# Tuning an antibody Fv against a Rhodococcus DUF222 protein

The target was a DUF222 domain-containing protein from Rhodococcus, possibly just one domain of it: MTFRLPTTLATDSDAAAIAARAILDTDAEALNALLTAIGPDRDLVDEPDPLGPGWPAWDLETALWALPGIGRTKATKLIARKRPRLYPIWDSVVMGVLGTARAHLNPVREALRADDAALHHRLLKIRAEAGLPEEISALRVFDVIAWMDGKDRGLGQRADQGR

The starting binder was an antibody Fv, with heavy-chain and light-chain variable domains: VH: EVQLVESGGGLVQPGGSLRLSCATSGYTFSDYQIHWMRQAPGKGLEWVAGINIKKDYISHNQRFMDRFTISVDKSTSTAYMQMNSLRAEDTAVYYCARMLFIYYGGKEYGSQVWGQGTLVTVSS VL: DIQMTQSPSSLSASVGDRVTITCRASQDVDDWLNWYQQKPGKAPKLLIYYADSLESGVPSRFSGSGSGTDYTLTISSLQPEDFATYYCQQLFLPPYTFGQGTKVEIK

The predicted pose of the binder on its target:
């Protein structure tokens, strides 16, 4: 299992070349060690403790975000591609719906866990009723619903700068 | 009462080894991270390493990882730092600290507790 | 490694003065910045975490502010017990580096 550079990096600048080199070269070992330390894909709702520095997935996000040309949205998308059940995508519209600009992991985790995981189970039910494949995680269903609700409220009218 | 007590410091010759202990009490050991810092006499603080006990995940300062390793014993609620190939510049007070790095709704409080430190002196 | 530079290295102030200490990171640390107080012969004590959150039991005269690369610790009305050395620490990216310290002396 290796971390691969996404084909949709937003820029052709020196920053994009530096980020690609870091992922594929010297920093690739460190980034892949973090990805391995995350362990297998699993549901965020089942993570027993609040999340932060010293959690391998958190440290991977910050390491990716520190690379030139990689904003927070892209860093979280890269992790979510490898751990789609575990890792929520940062998006300004979704964060606006959650009422937080500074954090996404813990607000999403707490929302899923509330009321005996009612939101998590409802997302899986919506997936089933929509006829979506079981490979689509509850978090991806959540991303779409939160994005649609935010657009109805007028959140995120500005272009996403993290692209 | 939450307490962390470092021990195992002392005088050692260059090239020698020491194992530091951080005995913890008053809380659930695996619920928090343990971090090691050091402070040379009259100097500033330096982060050495940290361990997330539940995740069995260690973050290292690369400066030390070839000579210093950290570990825990969950049955005794004790953290350790094995220091090998000690040099004069490793002379410092070594601290362990219990830490929890959470931001959510601005509610994280009172999570850090430091020990009093243990002095390591590396001298001929 | 992210370098943390504190200013000033030392200062003298009178009881009741407003004191500010700055910490500059060599790159954006996304508010993952703590402030500590250390008195001679004692372990450091956490004052502020996550840039602006006051640790439990810390007097309200202490406050943190800033974002990105530039952070400030403020003591609104200096007290005699505030004689100490103050450190910032970033917790964004390992190694979790500290600033070099700022010594506050009471006139």
């Amino acid at each position: 299992m290796t971390f691969r550079l996404p084909t949709t990096l937003a820029t052709d600048s020196d920053a994009a070349a530096i980020a690609a080199r870091a992922i594929l070269d010297t920093d690739a070992e460190a980034l892949n060690a973090l990805l391995t330390a995350i362990g297998p894909d699993r549901d965020l709702v089942d993570e027993p403790d609040p999340l932060g520095p010293g959690w391998p997935a958190w440290d991977l996000e910050t390491a990716l975000w520190a690379l030139p040309g990689i904003g927070r949205t892209k860093a979280t998308k890269l992790i979510a591609r490898k751990r789609p059940r575990l890792y929520p995508i940062w998006d300004s519209v979704v964060m606006g719906v959650l009422g937080t600009a500074r954090a996404h992991l813990n607000p999403v985790r707490e929302a899923l866990r509330a009321d005996d995981a009612a939101l998590h189970h409802r997302l899986l039910k919506i997936r089933a009723e929509a006829g979506l494949p079981e490979e689509i995680s509850a978090l991806r269903v959540f991303d779409v619903i939160a994005w649609m609700d935010g657009k109805d409220r007028g959140l995120g009218q500005r272009a996403d700068q993290g692209r | 009462e939450v307490q962390l007590v470092e021990s195992g410091g002392g005088l050692v010759q260059p090239g020698g080894s020491l194992r530091l202990s951080c005995a913890t009490s008053g809380y659930t050991f695996s619920d928090y991270q343990i971090h090691w810092m050091r402070q040379a006499p009259g100097k500033g603080l330096e982060w050495v390493a940290g361990i997330n006990i539940k995740k069995d995940y260690i973050s290292h300062n690369q400066r030390f990882m070839d000579r210093f390793t950290i570990s825990v014993d969950k049955s005794t609620s004790t953290a350790y730092m094995q220091m090998n190939s000690l040099r004069a510049e490793d002379t410092a007070v070594y601290y362990c600290a219990r830490m929890l790095f959470i931001y959510y709704g601005g509610k994280e409080y009172g999570s850090q507790v430091w020990g009093q430190g243990t002095l390591v002196t590396v001298s001929s | 490694d992210i370098q943390m530079t504190q200013s000033p290295s030392s200062l003298s102030a009178s009881v009741g003065d407003r004191v500010t200490i700055t910490c500059r990171a060599s790159q954006d640390v996304d508010d993952w910045l703590n402030w500590y107080q250390q008195k001679p012969g004692k372990a450091p004590k956490l004052l502020i975490y996550y840039a602006d959150s006051l640790e439990s039991g810390v007097p309200s005269r202490f406050s943190g502010s800033g974002s990105g690369t530039d952070y400030t610790l403020t003591i609104s009305s200096l007290q005699p017990e505030d004689f100490a050395t103050y450190y910032c620490q970033q917790l964004f990216l390992p190694p979790y580096t500290f600033g070099q310290g700022t010594k506050v002396e009471i006139k």

The site centred on a proline-rich target loop running from Glu47 to Trp55, and on the helix after it, which carries Trp58, Asp59, Thr62, Trp65 and Ala66. Nearby helical residues Leu34 and Ala37 contributed too, as did a separate stretch around Arg102. Broadly, the antibody's heavy chain covered the loop, while its light chain faced the helix and Arg102.

All structures and binding effects here were inferred by computation, not observed in experiments. Each mutant was built from the best design so far, called the parent, and compared with it. Residues are numbered sequentially along each chain rather than by an antibody scheme.

## CDR-L1 and its heavy-chain neighbours

After heavy-chain Q33P + Y104F and light-chain D30R, the interface was predicted to be far less stable. In the parent, heavy-chain Gln33 hydrogen-bonded to the backbone of target Pro53, heavy-chain Tyr104 lay against target Asn106, Pro107 and Glu110, and light-chain Asp30 touched target Trp65. The mutant could not be placed reliably on the target, so its contacts were unknown. Proline cannot donate glutamine's hydrogen bond and also restricts the backbone, which made it a reasonable suspect, but the three changes were not separated. The starting design remained the parent.

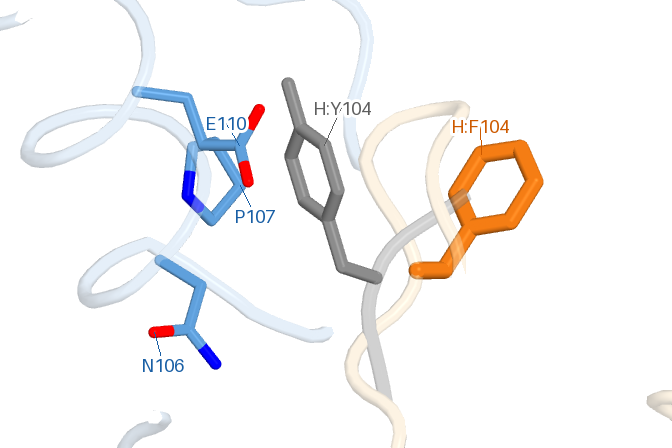
Heavy-chain Y104F near target Asn106, Pro107 and Glu110, with the old side chain in gray, the new one in orange and target residues in blue. Dashes in these pictures mark polar contacts in a single prediction; a bond that most other predictions lack is treated as absent in the text.

With light-chain D31P, predicted affinity fell sharply. Asp31 had rested against target Arg102 and formed a salt bridge with it, whereas the proline mutant yielded no trustworthy model of the complex. Proline removes the negative charge and can distort a loop, and either could have mattered in CDR-L1. Asp31 stayed.

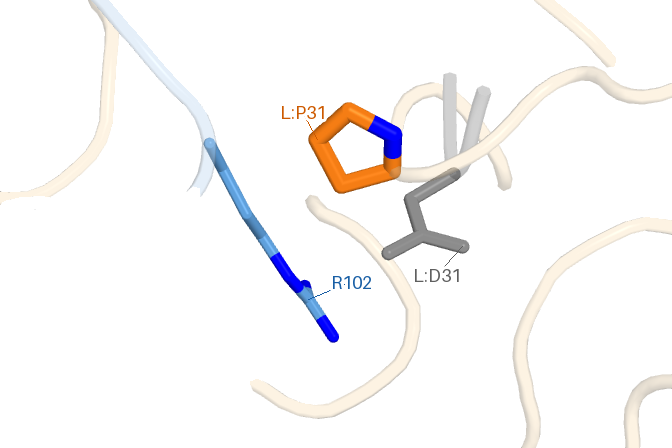
Light-chain D31P beside target Arg102.

Light-chain W32L was predicted to help binding. Trp32 had contacted target Pro53 and Trp58, while the smaller leucine kept only Trp58. Heavy-chain Tyr103 also lost its contact with target Ala103. A shorter contact list does not explain an improvement, though one possibility is that the bulky indole crowded this spot and leucine let the surfaces settle together. This mutant became the parent.

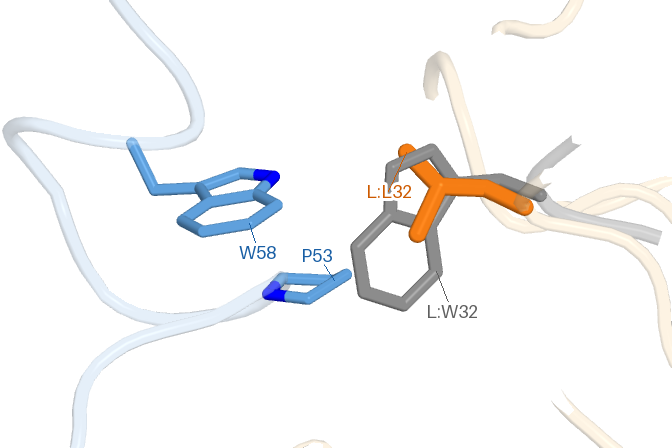
Light-chain W32L with target Pro53 and Trp58.

## Around the target's Asp49 and Asp59

The interface after heavy-chain K54R + Y103W and light-chain Y96R was modelled as more stable. Heavy-chain Arg54 preserved the packing and salt bridge that lysine had made with target Asp49. Heavy-chain Tyr103 had by now been lying on target Pro53, and the larger tryptophan reached Trp58 as well. Light-chain Tyr96 had only grazed target Pro53, Gly54 and Asp59, whereas arginine formed a salt bridge with Asp59. This comparison alone could not divide the credit, and all three changes were carried forward.

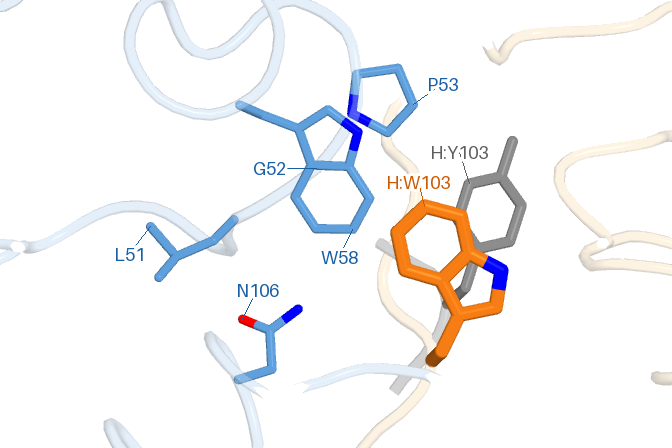
Heavy-chain Y103W among target Leu51, Gly52, Pro53, Trp58 and Asn106.

Next came the light-chain reversion R96Y, and computed affinity worsened. The salt bridge to target Asp59 disappeared, and tyrosine again just skimmed Pro53, Gly54 and Asp59. Because the two heavy-chain changes stayed in place, this mutant isolated a contribution from Arg96. Its long, positive side chain apparently suited the nearby carboxylate better than a neutral ring did. The parent kept its arginine.

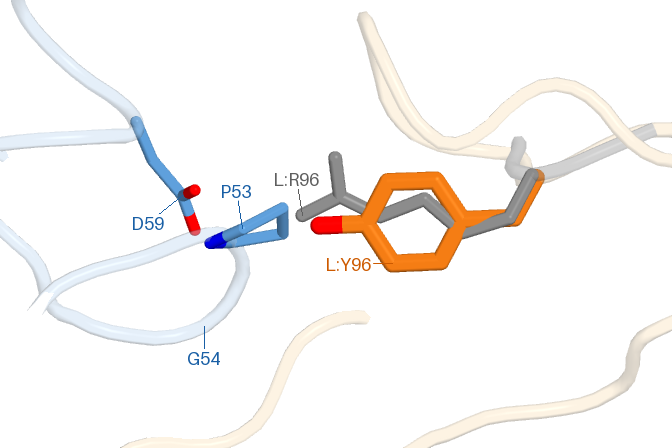
Light-chain R96Y near target Pro53, Gly54 and Asp59.

For this binder, heavy-chain Y57P with light-chain L32F + D52S was predicted to hinder binding severely. Heavy-chain Tyr57 had nestled among target Leu34, Ala37, Gly54, Pro56 and Asp59, hydrogen-bonding to the last of these. Light-chain Leu32 had touched target Trp58, and light-chain Asp52 had formed a salt bridge with target Arg102. No dependable binding arrangement emerged for the mutant. Proline could supply neither tyrosine's broad surface nor its hydroxyl, a plausible cause, although the light-chain changes could also have contributed. None was kept.

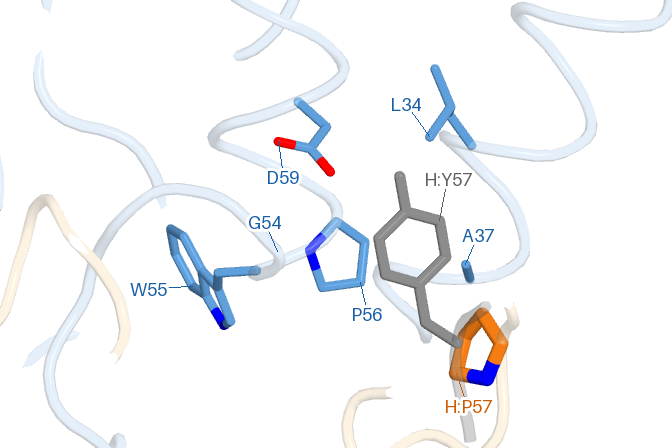
Heavy-chain Y57P, overlaid on the parent's pose, with target Leu34, Ala37, Gly54, Trp55, Pro56 and Asp59.

## The helix face at Trp65

Light-chain D30R, on its own, gave a plausibly more stable interface in the model. In this parent, Asp30 touched target Trp65 and formed a salt bridge with target Arg72. Arginine gave up that bridge, but stayed against Trp65 and added a hydrogen bond to its backbone. Light-chain Phe92 and Leu93 both gained contact with target Ala66, suggesting a closer fit along the helix that outweighed the lost charge pair.

This mutant became the parent. The same change had been part of the very first mutant, on a different background, which showed how little a poor combined result can say about any one of its parts.

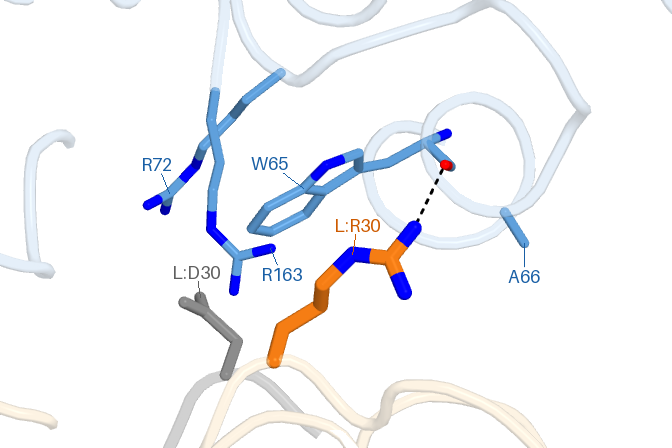
Light-chain D30R with target Trp65, Ala66, Arg72 and Arg163.

Light-chain F92L brought a large drop in predicted affinity. Phe92 had spanned target Thr62, Trp65 and Ala66 while its backbone hydrogen-bonded to Thr62. Leucine still touched Thr62 and Trp65, but lost both Ala66 and the hydrogen bond.

The effects spread to other light-chain residues. Leu93 left target Ala66, and Arg30 lost its hydrogen bond to target Trp65 and sat near the like-charged target Arg72. A side-chain swap does not remove backbone atoms, so the phenyl ring probably held this whole patch in position. Phe92 was retained.

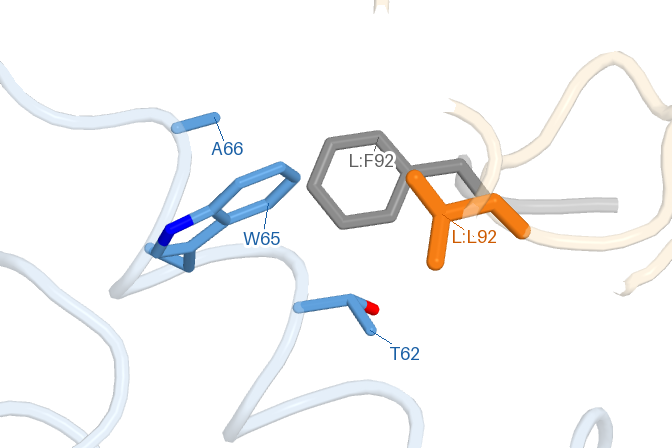
Light-chain F92L against target Thr62, Trp65 and Ala66.

## The proline-rich loop and its surroundings

Heavy-chain L100F was computed to be roughly binding-neutral. Leucine and phenylalanine both rested on target Pro50, and the ring found no additional partner. Either hydrophobic side chain seemed adequate for covering this proline, so the parent stood.

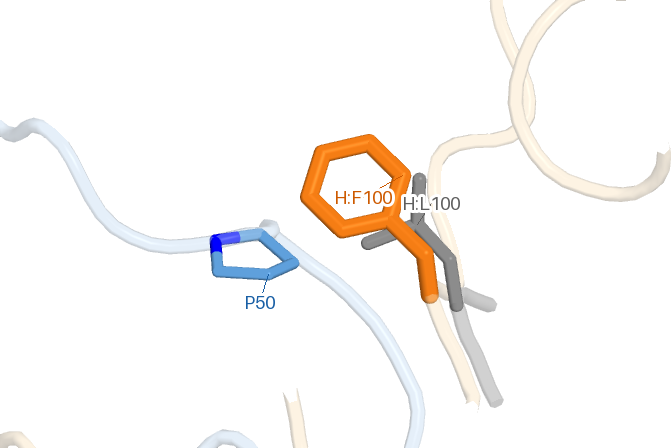
Heavy-chain L100F beside target Pro50.

After light-chain L32V, the modelled interface was about as stable as before. Valine maintained the contact with target Trp58 despite being a carbon shorter. Together with the earlier move away from tryptophan, this suggested that a modest aliphatic side chain was enough here. With no clear gain, Leu32 stayed.

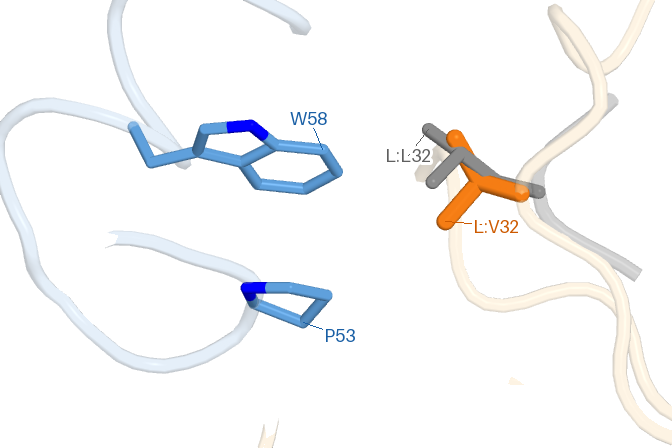
Light-chain L32V near target Pro53 and Trp58.

Heavy-chain Y104I left predicted affinity essentially unchanged. Tyr104 had touched several target residues in the starting design, but in this parent it only brushed Asn106. Isoleucine made similarly faint contact with target Asn106 and Glu110. The position appeared to be peripheral by this stage, and the change was not adopted.

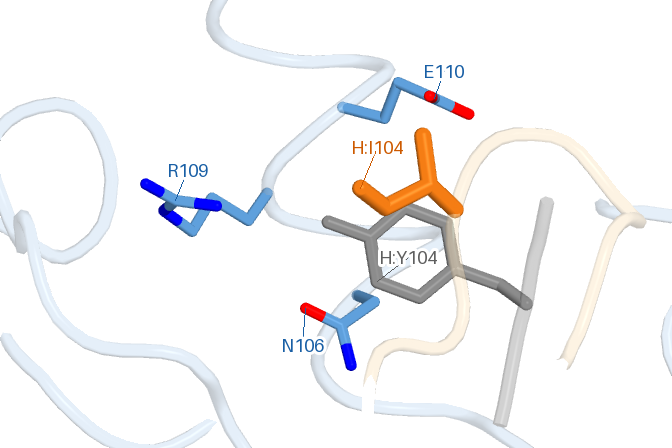
Heavy-chain Y104I near target Asn106, Arg109 and Glu110.

Heavy-chain N52S + Y57W with light-chain F92R was expected to hinder binding greatly. In the parent, heavy-chain Asn52 hydrogen-bonded to the backbone of target Gly54, heavy-chain Tyr57 covered the patch from target Leu34 to Asp59, and light-chain Phe92 lay along the Thr62 helix. The mutant's placement was too uncertain to read contacts from. Serine has less reach than asparagine, tryptophan is bulkier than tyrosine and lacks its hydroxyl, and arginine puts a charge where a nonpolar ring had been. Position 92 had already looked sensitive, but no single change could be blamed. The parent was unchanged.

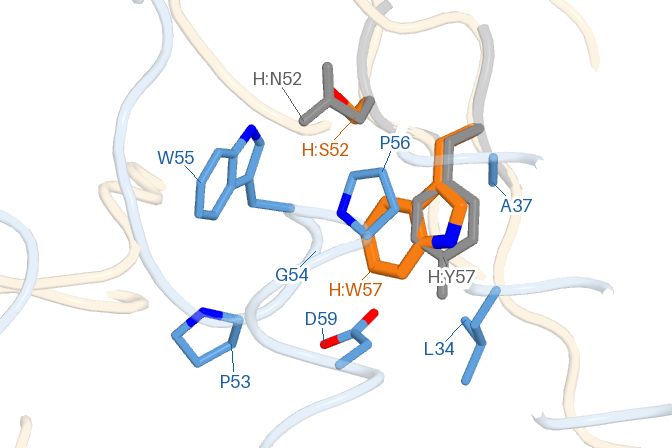
Heavy-chain Y57W + N52S, overlaid on the parent's pose, with target Leu34, Ala37, Pro53, Gly54, Trp55, Pro56 and Asp59.

With heavy-chain F101Y, the interface was predicted to be about equally stable. Both rings sat on target Pro53, a common pairing of an aromatic face with proline, and the added hydroxyl made no new hydrogen bond to the target. Heavy-chain Trp103 picked up a contact with target Ala103 without evident benefit. Phe101 remained.

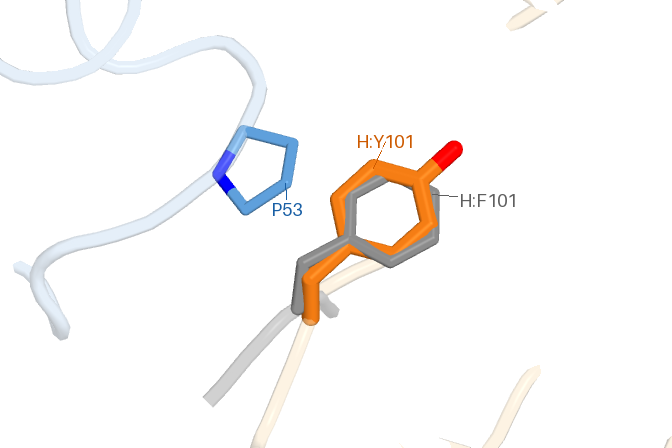
Heavy-chain F101Y against target Pro53.

## Arg102 and the flanks of the site

Computed affinity was maintained after light-chain D52I. The aspartate's salt bridge with target Arg102 gave way to packing by isoleucine, while light-chain Asp31 stopped packing against that arginine. Arginine offers a hydrocarbon stem as well as a charged tip, so nonpolar contact may have compensated. Asp31 also still supplied a nearby negative charge. The parent kept Asp52.

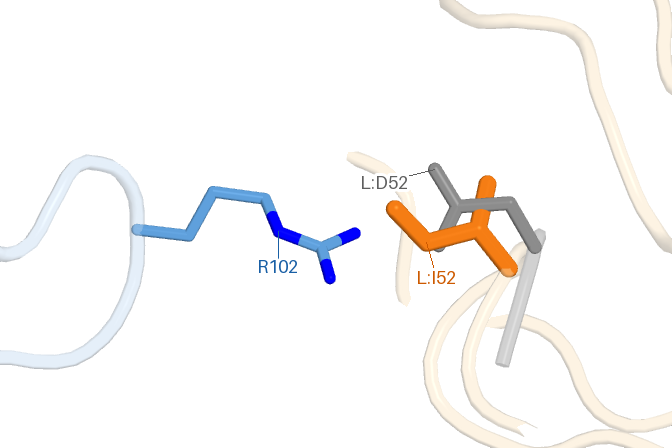
Light-chain D52I beside target Arg102.

For heavy-chain Y104I + Q112F with light-chain R30Y, the prediction was much weaker binding. Heavy-chain position 104 lost its faint touch on target Asn106, and position 112 had no consistent target contact as either residue. Light-chain Tyr30 still lay on target Trp65 but lacked arginine's hydrogen bond to the backbone, and light-chain Phe92 lost target Ala66. Heavy-chain Trp103 gained contacts with target Ala103 and Pro107 and a hydrogen bond to Glu110, which evidently did not compensate.

Y104I had been neutral alone, so suspicion fell on the other changes or on the combination. The losses along the Trp65 helix resembled those after light-chain F92L and pointed toward R30Y, though an indirect effect of Q112F could not be excluded. The mutant was set aside.

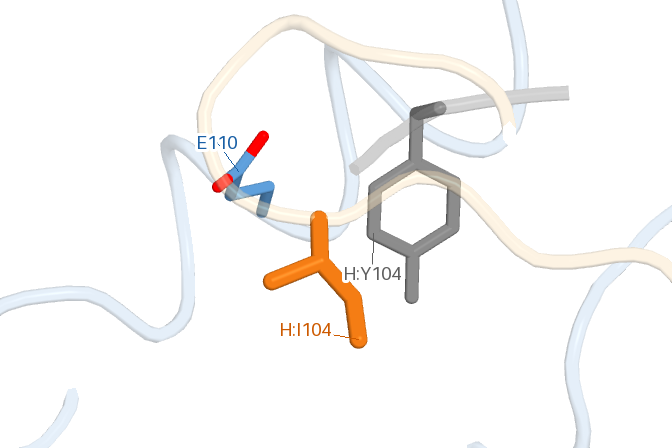
Heavy-chain Y104I near target Glu110, with the parent overlaid on the mutant's pose.

Light-chain D31E was predicted to make little difference to binding. Glutamate preserved the salt bridge with target Arg102, though not aspartate's packing against it. Either acid seemed able to reach this flexible partner, in contrast to the earlier proline, which altered both charge and backbone. Asp31 was retained.

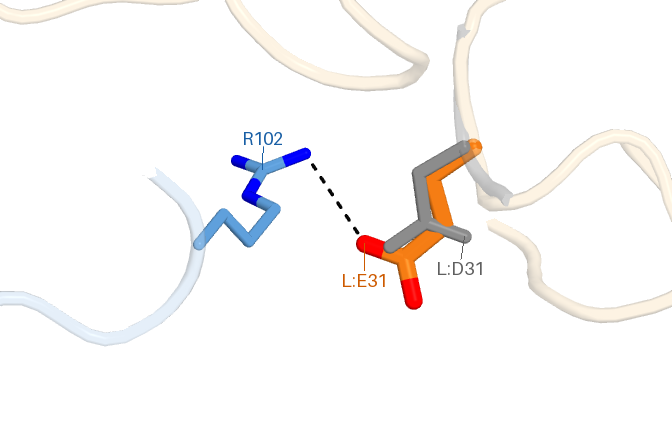
Light-chain D31E beside target Arg102.

## The whole interface

The best design overall carried heavy-chain K54R + Y103W and light-chain D30R + W32L + Y96R. It was predicted to bind far better than the starting antibody, and its interface was modelled with confidence.

Its sequence was: VH: EVQLVESGGGLVQPGGSLRLSCATSGYTFSDYQIHWMRQAPGKGLEWVAGINIRKDYISHNQRFMDRFTISVDKSTSTAYMQMNSLRAEDTAVYYCARMLFIWYGGKEYGSQVWGQGTLVTVSS VL: DIQMTQSPSSLSASVGDRVTITCRASQDVRDLLNWYQQKPGKAPKLLIYYADSLESGVPSRFSGSGSGTDYTLTISSLQPEDFATYYCQQLFLPPRTFGQGTKVEIK

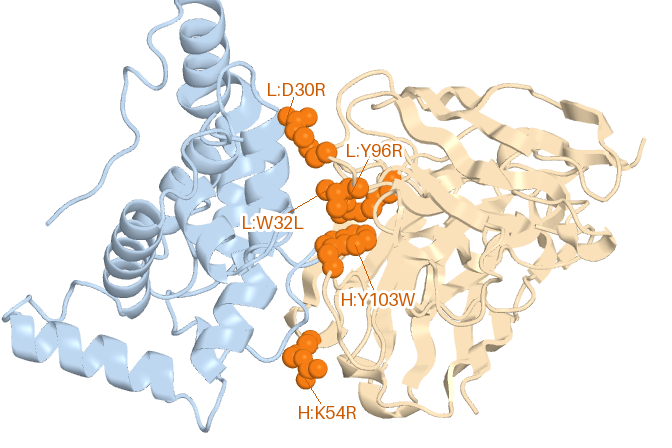
The final complex, with the target in pale blue, the binder in pale orange and side chains that differ from the start as orange spheres.

The predictions favored a close light-chain fit along the target's helix, and single changes gave the clearest evidence there. They preferred phenylalanine at light-chain 92 across target Thr62, Trp65 and Ala66, arginine at 30 reaching the backbone of Trp65, and arginine at 96 pairing with Asp59. Against target Trp58, leucine or valine at light-chain 32 sufficed. Target Arg102 was served by either acid at light-chain 31, while light-chain 52 did not need its charge.

On the heavy chain, the favored design covered target Pro50 with Leu100 and Ile102, and Pro53 with Phe101 and Trp103. Its Arg54 and Lys55 met the loop's acidic residues, Gln33 and Asn52 hydrogen-bonded to the loop's backbone, and Tyr57 combined broad packing with a hydrogen bond to target Asp59. Those last three residues were altered only in combinations, all predicted to bind far worse, so keeping them was prudent rather than proven necessary. Heavy-chain 100, 101 and 104 tolerated the swaps tried singly but gained nothing from them.

The predictions argued against proline at light-chain 31, leucine at 92, and a return to tryptophan at 32 or tyrosine at 96. More broadly, they favored preserving the fit around target Trp65 and Ala66 over collecting extra contacts at the edge of the site.